Student: The target is a DUF2267 domain-containing protein from Kitasatospora, possibly just one domain of it. The binder is a nanobody, numbered sequentially rather than by an antibody scheme.

Target: MGVNTVDYPAFLASVRTAGGYEDNQGADQAVRTVLGVLGERLGAGSAENLAAQLPEPAAEYAVPEDDQQAAGWGIEEFLTRLADLGDTTVDEAAIDASAVLGTVAESIDGGELNAVLSRLPTGYADYFGHPELA

Starting nanobody: QVQLVESGGGLVQAGGSLRLSCAASGRTRGVNNMGWFRQAPGKERDIVAAITAAFGRTYYADSVKGRFTISRDNAKNTVYLQMNSLKPEDTAVYYCNAGPLILNPNSPLDSWGQGTQVTVSS

Structure prediction before any mutation:
């Protein structure tokens, strides 16, 4: 088994910095919420490919519980679902999405990032910190 | 609520340099991406440069690459824009921006400074 070169404490520290979270618990909850909703958006196959490049427990958060088909959400519905699941506002959800997805983009190879973004409609790439790839 | 305070604008001759500063204060969430936009009369507000907190990754508009440098001091929540080799077409009001996105100048999620005039005379 290969070891991911980005361990979870480093991943979480980056998320915490990017999102301005007060503690690791808040940052971890944001990671879980964002990756869970992203995994449902991507569907099981694509989510598993992404998860293979993430450290545990982030990898586990990203994989849907079943062989779920990809959803069709645009960025606005994605953020609404984050806000609902996290019991927060859409503004807070946007900060969470930017912090987590931006860290994902720096943690995976460029080929996987391109593959993920190719399955997503306009609006997601900026949340990954790569508006040029839209 | 994040408050952004800009400084460093002014009048300069073509070929000259200016350094803009923007300090963020207040609530610390919402400053993940900080950057500079500019708006010339009759034009849309366009991104100039942006920088992220976590990895310091930078973005530059093509028109300023190689001439402008953005940097960030996370301890002070301050971003800087070093503008070298200024041209008359760089004349604009420059706005500091903080928010979750790099390219979203009209989003209600973003915080904006009041703007600072940069005028480059030929």
């Amino acid at each position: 088994m290969g070891v991911n070169t980005v361990d979870y404490p480093a991943f979480l520290a980056s998320v915490r910095t990017a999102g301005g979270y007060e503690d690791n618990q808040g940052a971890d909850q944001a990671v879980r919420t964002v990756l869970g909703v992203l995994g449902e958006r991507l569907g099981a196959g694509s989510a598993e490919n992404l998860a293979a490049q993430l450290p545990e427990p982030a990898a586990e958060y990203a994989v849907p519980e079943d062989d779920q088909q990809a959803a069709g959400w645009g960025i606005e519905e994605f953020l609404t679902r984050l806000a609902d699941l996290g019991d927060t506002t859409v503004d807070e959800a946007a900060i969470d999405a930017s912090a987590v997805l931006g860290t994902v983009a720096e943690s995976i190879d460029g080929g996987e990032l391109n593959a993920v973004l190719s399955r997503l409609p306009t609006g997601y790439a900026d949340y990954f910190g790569h508006p040029e790839l839209a | 609520q994040v408050q952004l305070v800009e400084s460093g604008g002014g009048l300069v001759q073509a070929g000259g340099s200016l350094r803009l500063s923007c300090a963020a204060s207040g609530r610390t969430r919402g400053v993940n991406n900080m950057g500079w936009f500019r708006q010339a009369p009759g034009k849309e507000r366009d991104i100039v440069a942006a920088i992220t907190a976590a990895f310091g990754r930078t973005y530059y508009a093509d028109s300023v690459k190689g001439r402008f440098t953005i940097s960030r001091d996370n301890a002070k929540n301050t971003v800087y824009l070093q503008m070298n080799s200024l041209k008359p077409e760089d004349t604009a009001v420059y706005y500091c921006n903080a928010g979750p996105l790099i390219l979203n100048p009209n989003s209600p999620l973003d915080s904006w400074g009041q703007g600072t005039q940069v005028t480059v005379s030929s």

Where is the site?

Tutor: It is mostly helical, covering target stretches S14 to Y21, D91 to E106 and D126 to E132. The binder's CDR1 loop pairs R27 and R29 with target E92, CDR2 lies against target S14 and E106, and CDR3 reaches target D91, S98 and D126. All structures and outcomes here are computed, not measured. Each design is compared with the incumbent, the best so far.

Student: Binder L109, in CDR3, touches target D91. Would L109->F make the binder better?

Tutor: Probably not; it looks unchanged. The ring reaches target L79, V90, D91 and A94, but binder N32 and I102 lose hydrogen bonds, perhaps cancelling the gain. The starting design stays.

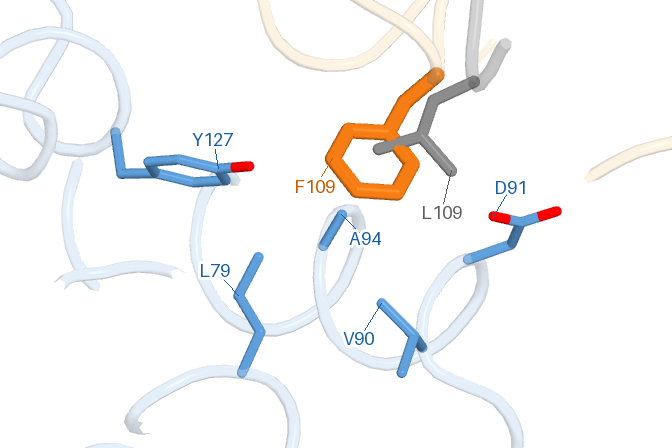
L109->F near target V90, D91 and A94, with the old side chain gray, the new one orange and target residues blue. Here and below, any dashes link polar atoms that lie close in one sampled model; the text counts only contacts that most of the models share.

Student: Binder G30 grazes target I95, N32 hydrogen-bonds to target S98, and L103 meets target P131 and, through its backbone, D126. How does G30->K/N32->Y/L103->M compare with the incumbent?

Tutor: It probably underperforms by a wide margin, with no reliable predicted placement. Larger residues may crowd CDR1, though no swap is isolated.

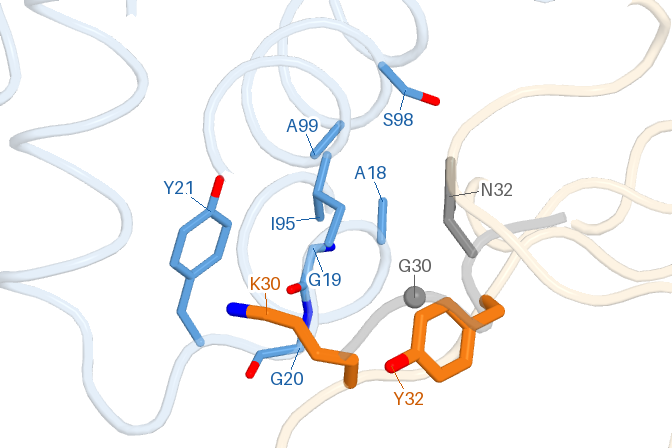
G30->K/N32->Y laid onto the earlier pose, near target G19, I95 and S98.

Student: Does L103->Q alone, at that contact with target D126 and P131, strengthen or weaken the complex?

Tutor: Neither, by prediction. Glutamine still touches target P131. Backbone bonds from binder 102 and 103 to target D126 disappear, while binder T28 gains a bond to target G20. Leucine seems dispensable here.

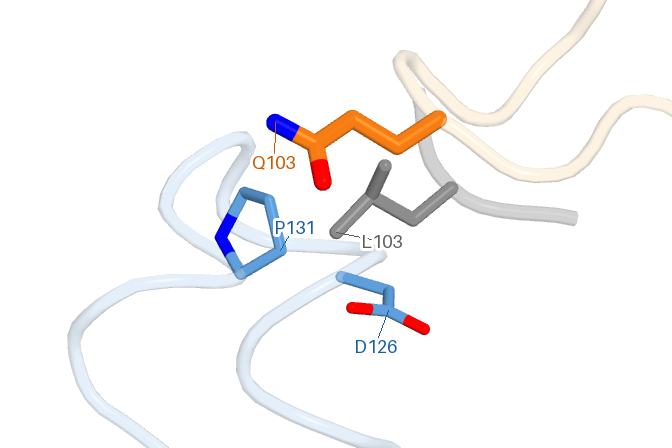
L103->Q beside target D126 and P131.

Student: Binder A54, in CDR2, rests against target S14. Would A54->Y help?

Tutor: Probably not; it looks worse, and its position on the target becomes uncertain. An aromatic ring may be too large so close to the helix.

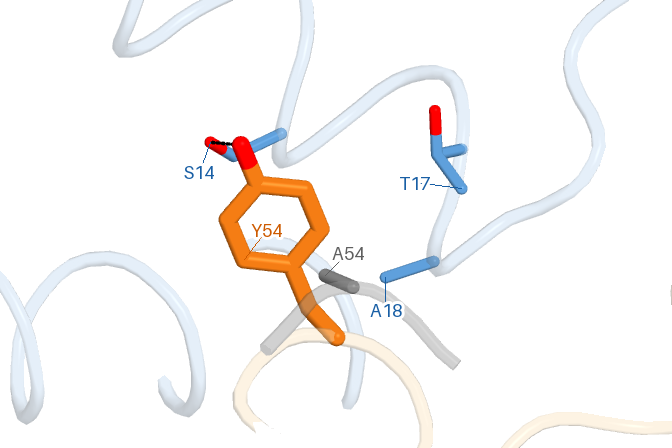
A54->Y beside target S14, T17 and A18.

Student: Evaluate G30->L by itself, where the glycine only brushes target I95.

Tutor: It probably underperforms the incumbent, and no dependable arrangement emerges. Glycine allows tight spacing and unusual backbone angles, and CDR1 may need either.

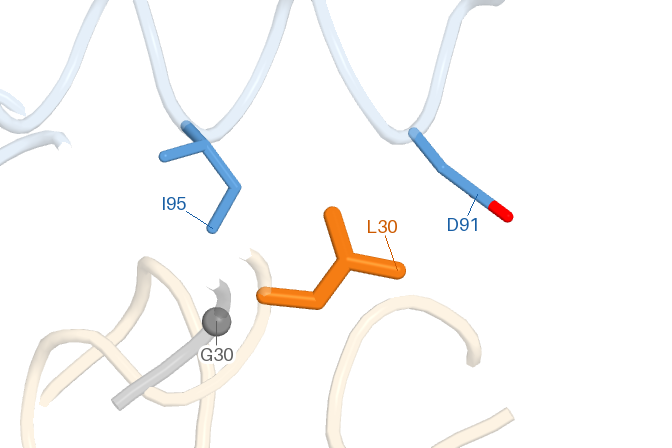
G30->L near target D91 and I95.

Student: Binder P105, in CDR3, has no lasting contact with the target. Does P105->T strengthen or weaken the complex?

Tutor: It is predicted to strengthen it, and becomes the incumbent. Threonine makes no regular contact either, but binder N104 gains a backbone hydrogen bond to target D126, and binder A54 reaches target A18. Removing proline's constraint may let the loop settle better.

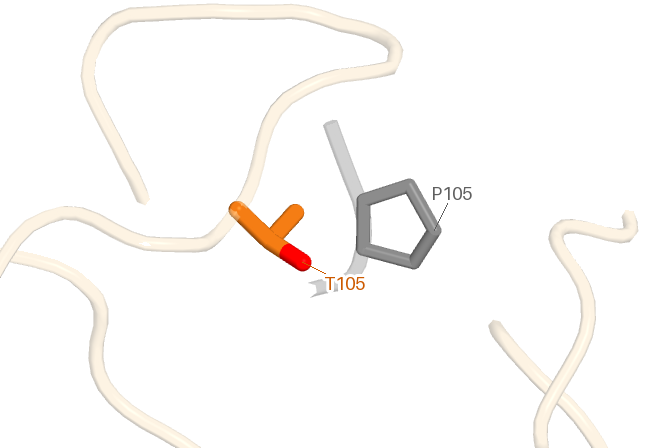
P105->T, with no target residue close enough to draw.

Student: Binder F55 lies against target S14, T103 and E106, L101 against target D126 and Y127, and L103 against target D126 and P131. Would F55->N/L101->N/L103->K be an improvement?

Tutor: Probably not; it looks far worse, with no trustworthy complex. Making these hydrophobic residues polar together plausibly removes too much buried greasy surface.

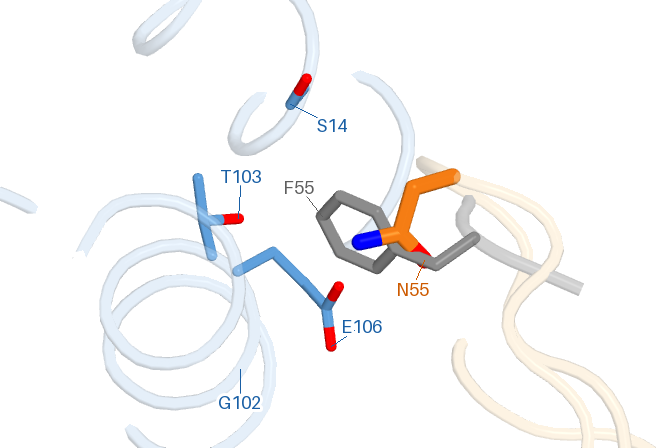
F55->N beside target S14, T103 and E106.

Student: Take the same F55 and L101 contacts, plus binder L109 on target D91. How does F55->L/L101->I/L109->R compare?

Tutor: It probably falls far below the incumbent, and its placement is unresolved. Positions 55 and 101 stay hydrophobic, so shape may matter too, but the arginine could equally be responsible.

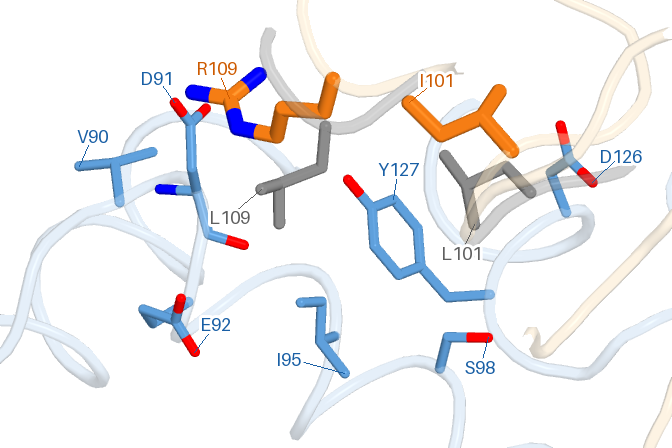
L109->R/L101->I laid onto the earlier pose, near target D91, D126 and Y127.

Student: Binder A53 makes no consistent contact, P100 bonds through its backbone to target S98, and L109 touches target D91. Does A53->L/P100->L/L109->F strengthen or weaken the complex?

Tutor: It strengthens it greatly in the predictions, and all these swaps carry forward. L100 covers target A94, I95 and S98, and F109 meets target D91 and I95. L53 stays off the target, and binder A54 loses target A18. A shared hydrophobic patch around I95 is a plausible reason. L109->F alone changed little earlier, and no single swap can take the credit.

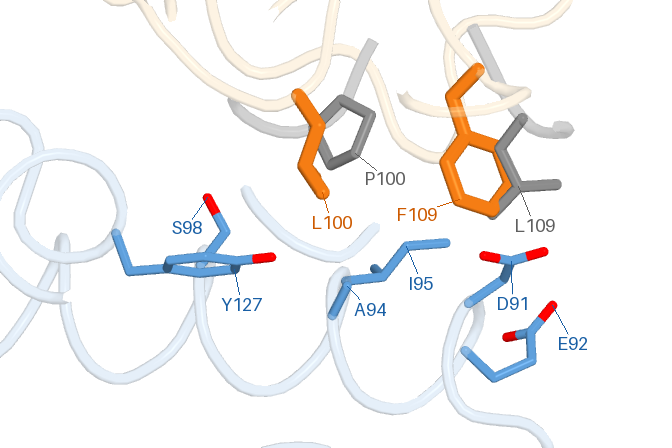
P100->L/L109->F near target D91, A94, I95 and S98.

Student: Binder A54 now only skims target A18. Would A54->V make the binder better?

Tutor: Probably, yes, and this is the new incumbent. Valine fits against target S14, T17 and A18. It seems to fill a shallow space that alanine leaves open and tyrosine overfills.

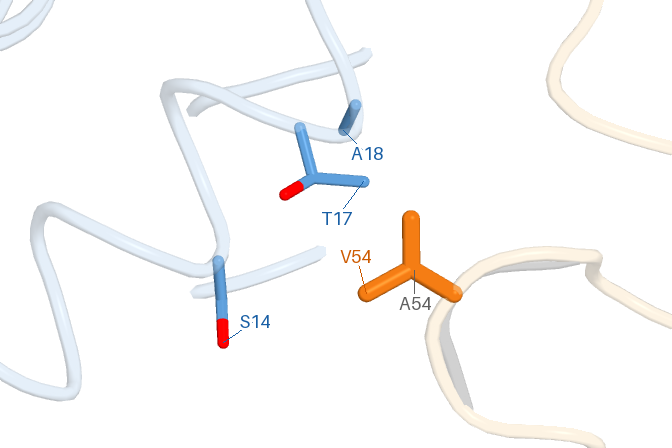
A54->V beside target S14, T17 and A18.

Student: Evaluate F55->W, where the ring touches target S14, T103 and E106.

Tutor: It probably matches the incumbent, so F55 stays. Tryptophan keeps target T103 and E106, adds A18 and G102, and hydrogen-bonds to S14. Either aromatic seems to fit, and the added contacts bring no clear benefit.

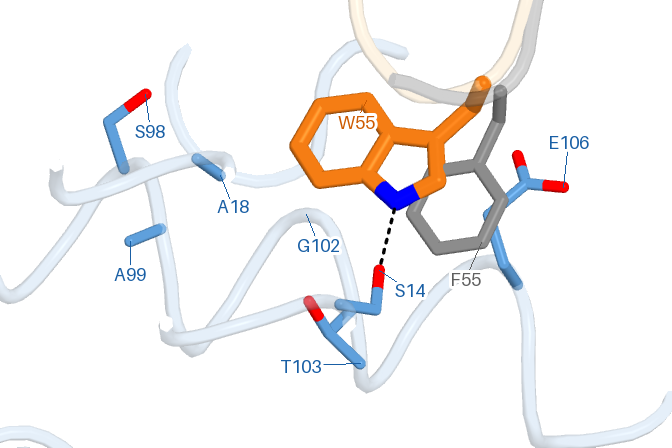
F55->W among target S14, A18, G102, T103 and E106.

Student: Binder L101 touches target D126 and Y127, T105 stays clear, and F109 touches target D91 and I95. Does L101->G/T105->P/F109->L strengthen or weaken the complex?

Tutor: It is expected to weaken it severely, and no convincing pose appears. It removes the side chain against target Y127 and reverses earlier swaps, including the helpful threonine, so several losses may add up.

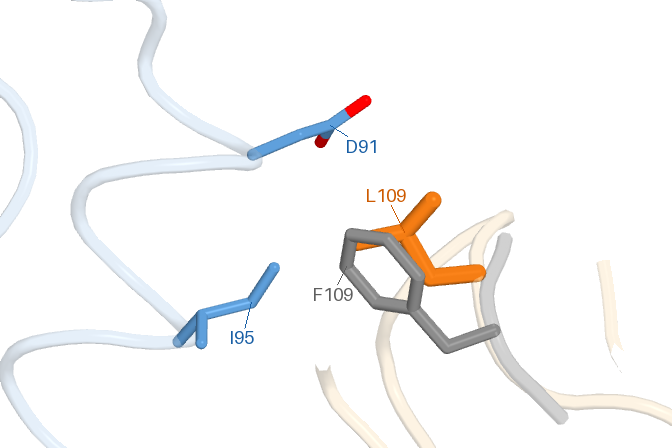
F109->L near target D91 and I95.

Student: With binder V54 on target S14, T17 and A18, and L101 and F109 placed as before, would V54->F/L101->V/F109->Y help?

Tutor: Probably not; it looks far worse. F54 retains only target T17, and binder I102 loses target G129. V101 and Y109 keep their predecessors' partners, and Y109 adds a hydrogen bond to target E92. Bulk at 54 is a suspect, echoing tyrosine there, but is not isolated.

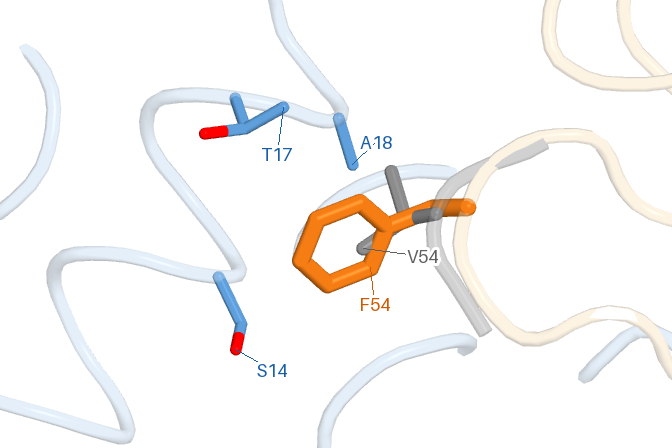
V54->F beside target S14, T17 and A18.

Student: Binder L100 covers target A94, I95 and S98. How does L100->F compare?

Tutor: It probably underperforms the incumbent. The ring adds target Y127, but binder R29, V54 and Y59 lose target G20, S14 and E132 respectively. The extra bulk may nudge the whole nanobody out of place.

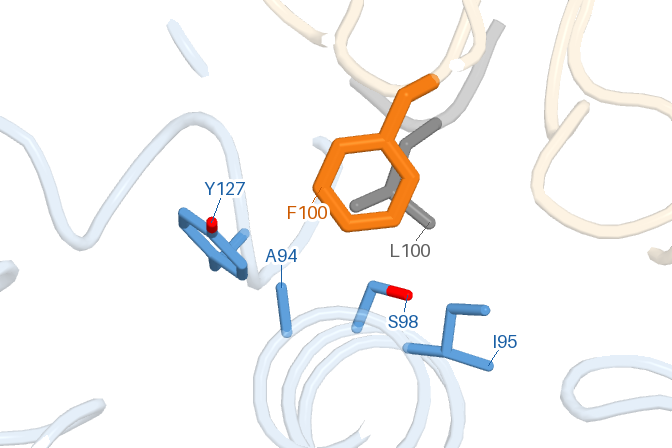
L100->F near target A94, I95, S98 and Y127.

Student: Binder L103 still touches target P131 and bonds through its backbone to D126. Does L103->F strengthen or weaken the complex?

Tutor: Probably neither, so leucine stays. Both contacts persist, though binder Y59 loses target P131. As with glutamine, the exact side chain seems to matter little.

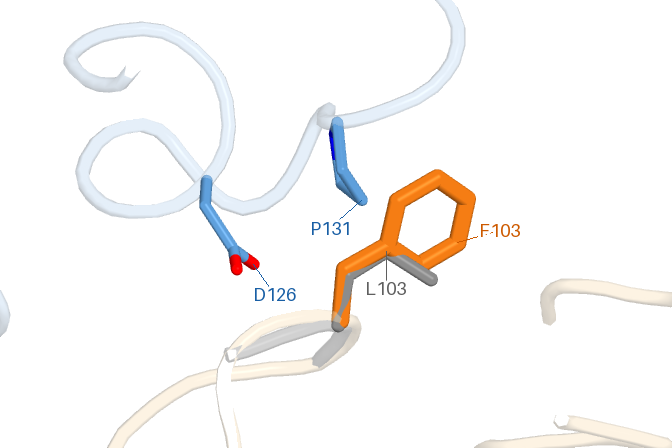
L103->F beside target D126 and P131.

Student: Binder I102 lies on target G129 and P131, with a backbone bond to D126. Would I102->K improve things?

Tutor: Probably not; it looks far worse and cannot be placed with confidence. Despite the acidic target D126 nearby, the side chain faces glycine and proline, which likely suit a nonpolar partner better than a charge.

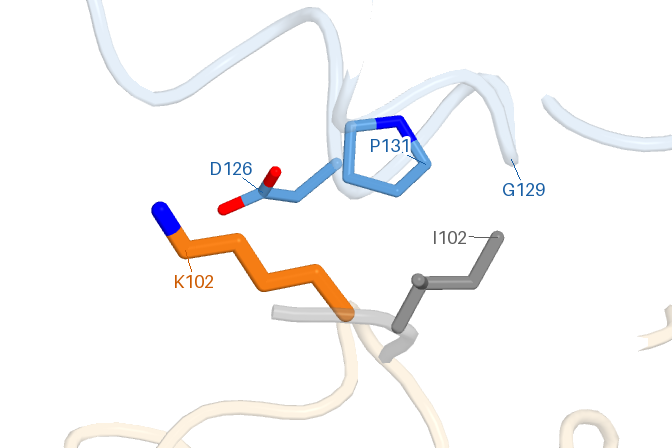
I102->K near target D126, G129 and P131.

Student: Binder R57, in CDR2, forms a salt bridge with target E106 and hydrogen-bonds to target G129 and H130. Evaluate R57->L.

Tutor: It probably matches the incumbent, which stays. Leucine merely touches target E106. The contacts don't explain this, though exposed polar bonds often gain little because water competes for them.

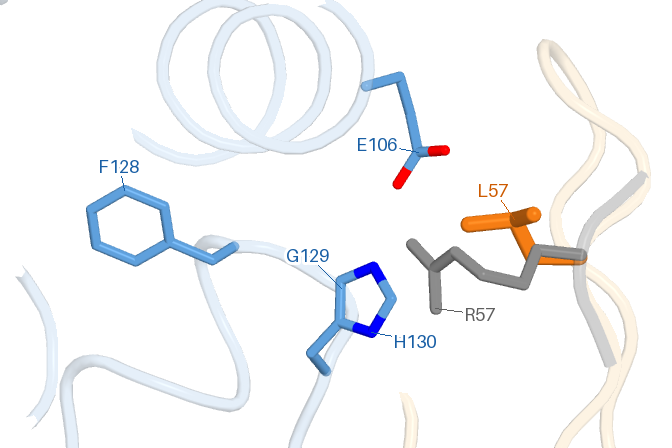
R57->L near target E106, G129 and H130.

Student: Binder N32 bonds to target S98, Y59 touches target P131 and E132, and L103 meets target D126 and P131. Does N32->D/Y59->W/L103->G strengthen or weaken the complex?

Tutor: It weakens it sharply in the predictions. D32 keeps its bond, but W59 shifts to target L133, which binder I47 also reaches and G103 just grazes. Binder I102 loses target D126 and G129, and V54 loses target S14. The hold around P131 may slip, or the added negative charge may suit this acidic target poorly.

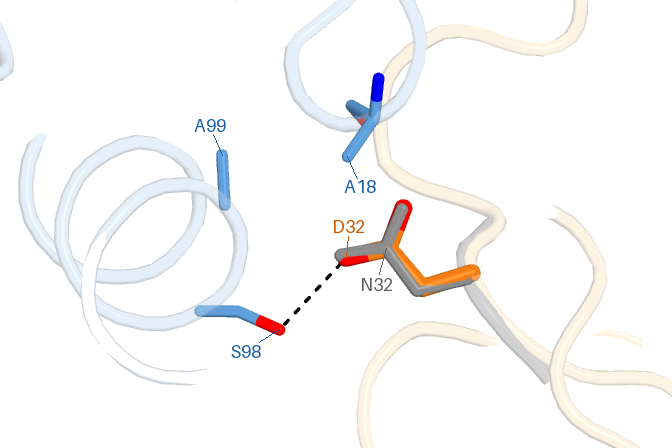
N32->D near target A18, S98 and A99.

Student: Which design comes out best overall?

Tutor: The one carrying A53->L/A54->V/P100->L/P105->T/L109->F. It is predicted to be far better than the start, with a confidently modelled interface.

Its sequence: QVQLVESGGGLVQAGGSLRLSCAASGRTRGVNNMGWFRQAPGKERDIVAAITLVFGRTYYADSVKGRFTISRDNAKNTVYLQMNSLKPEDTAVYYCNAGLLILNTNSPFDSWGQGTQVTVSS

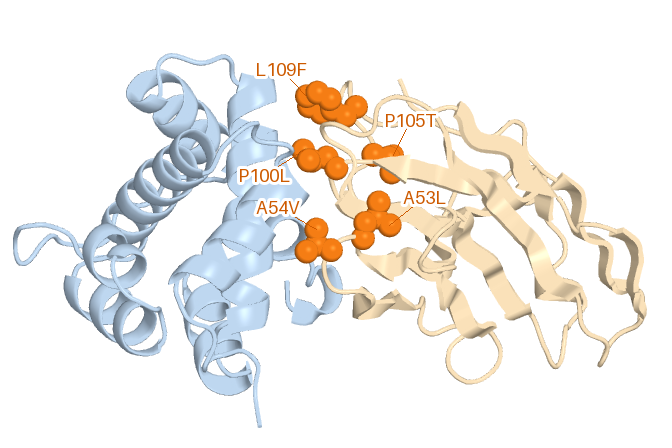
The whole final complex, with the target pale blue, the binder pale orange and side chains that differ from the start as orange spheres.

Student: So what does this target want from a binder?

Tutor: The predictions favor well-fitted hydrophobic side chains. On the binder, that means valine at 54 against target S14, T17 and A18, an aromatic at 55 by target T103, and leucine at 100 with phenylalanine at 109 around target I95. Isoleucine at 102 suits target G129 and P131. Leucine at 101, against target Y127, is worth keeping, although its replacements all come with other swaps.

They also favor threonine over proline at binder 105, with the backbone of 102 to 104 bonding to target D126. Binder R29 pairs with target E92, N32 bonds to target S98 and Y59 covers target P131 and E132, but none is tested alone. Binder positions 57 and 103 tolerate some change.

The things to avoid in the binder are bulk at 30, aromatics at 54 or 100, lysine at 102, and making several hydrophobic contacts polar at once.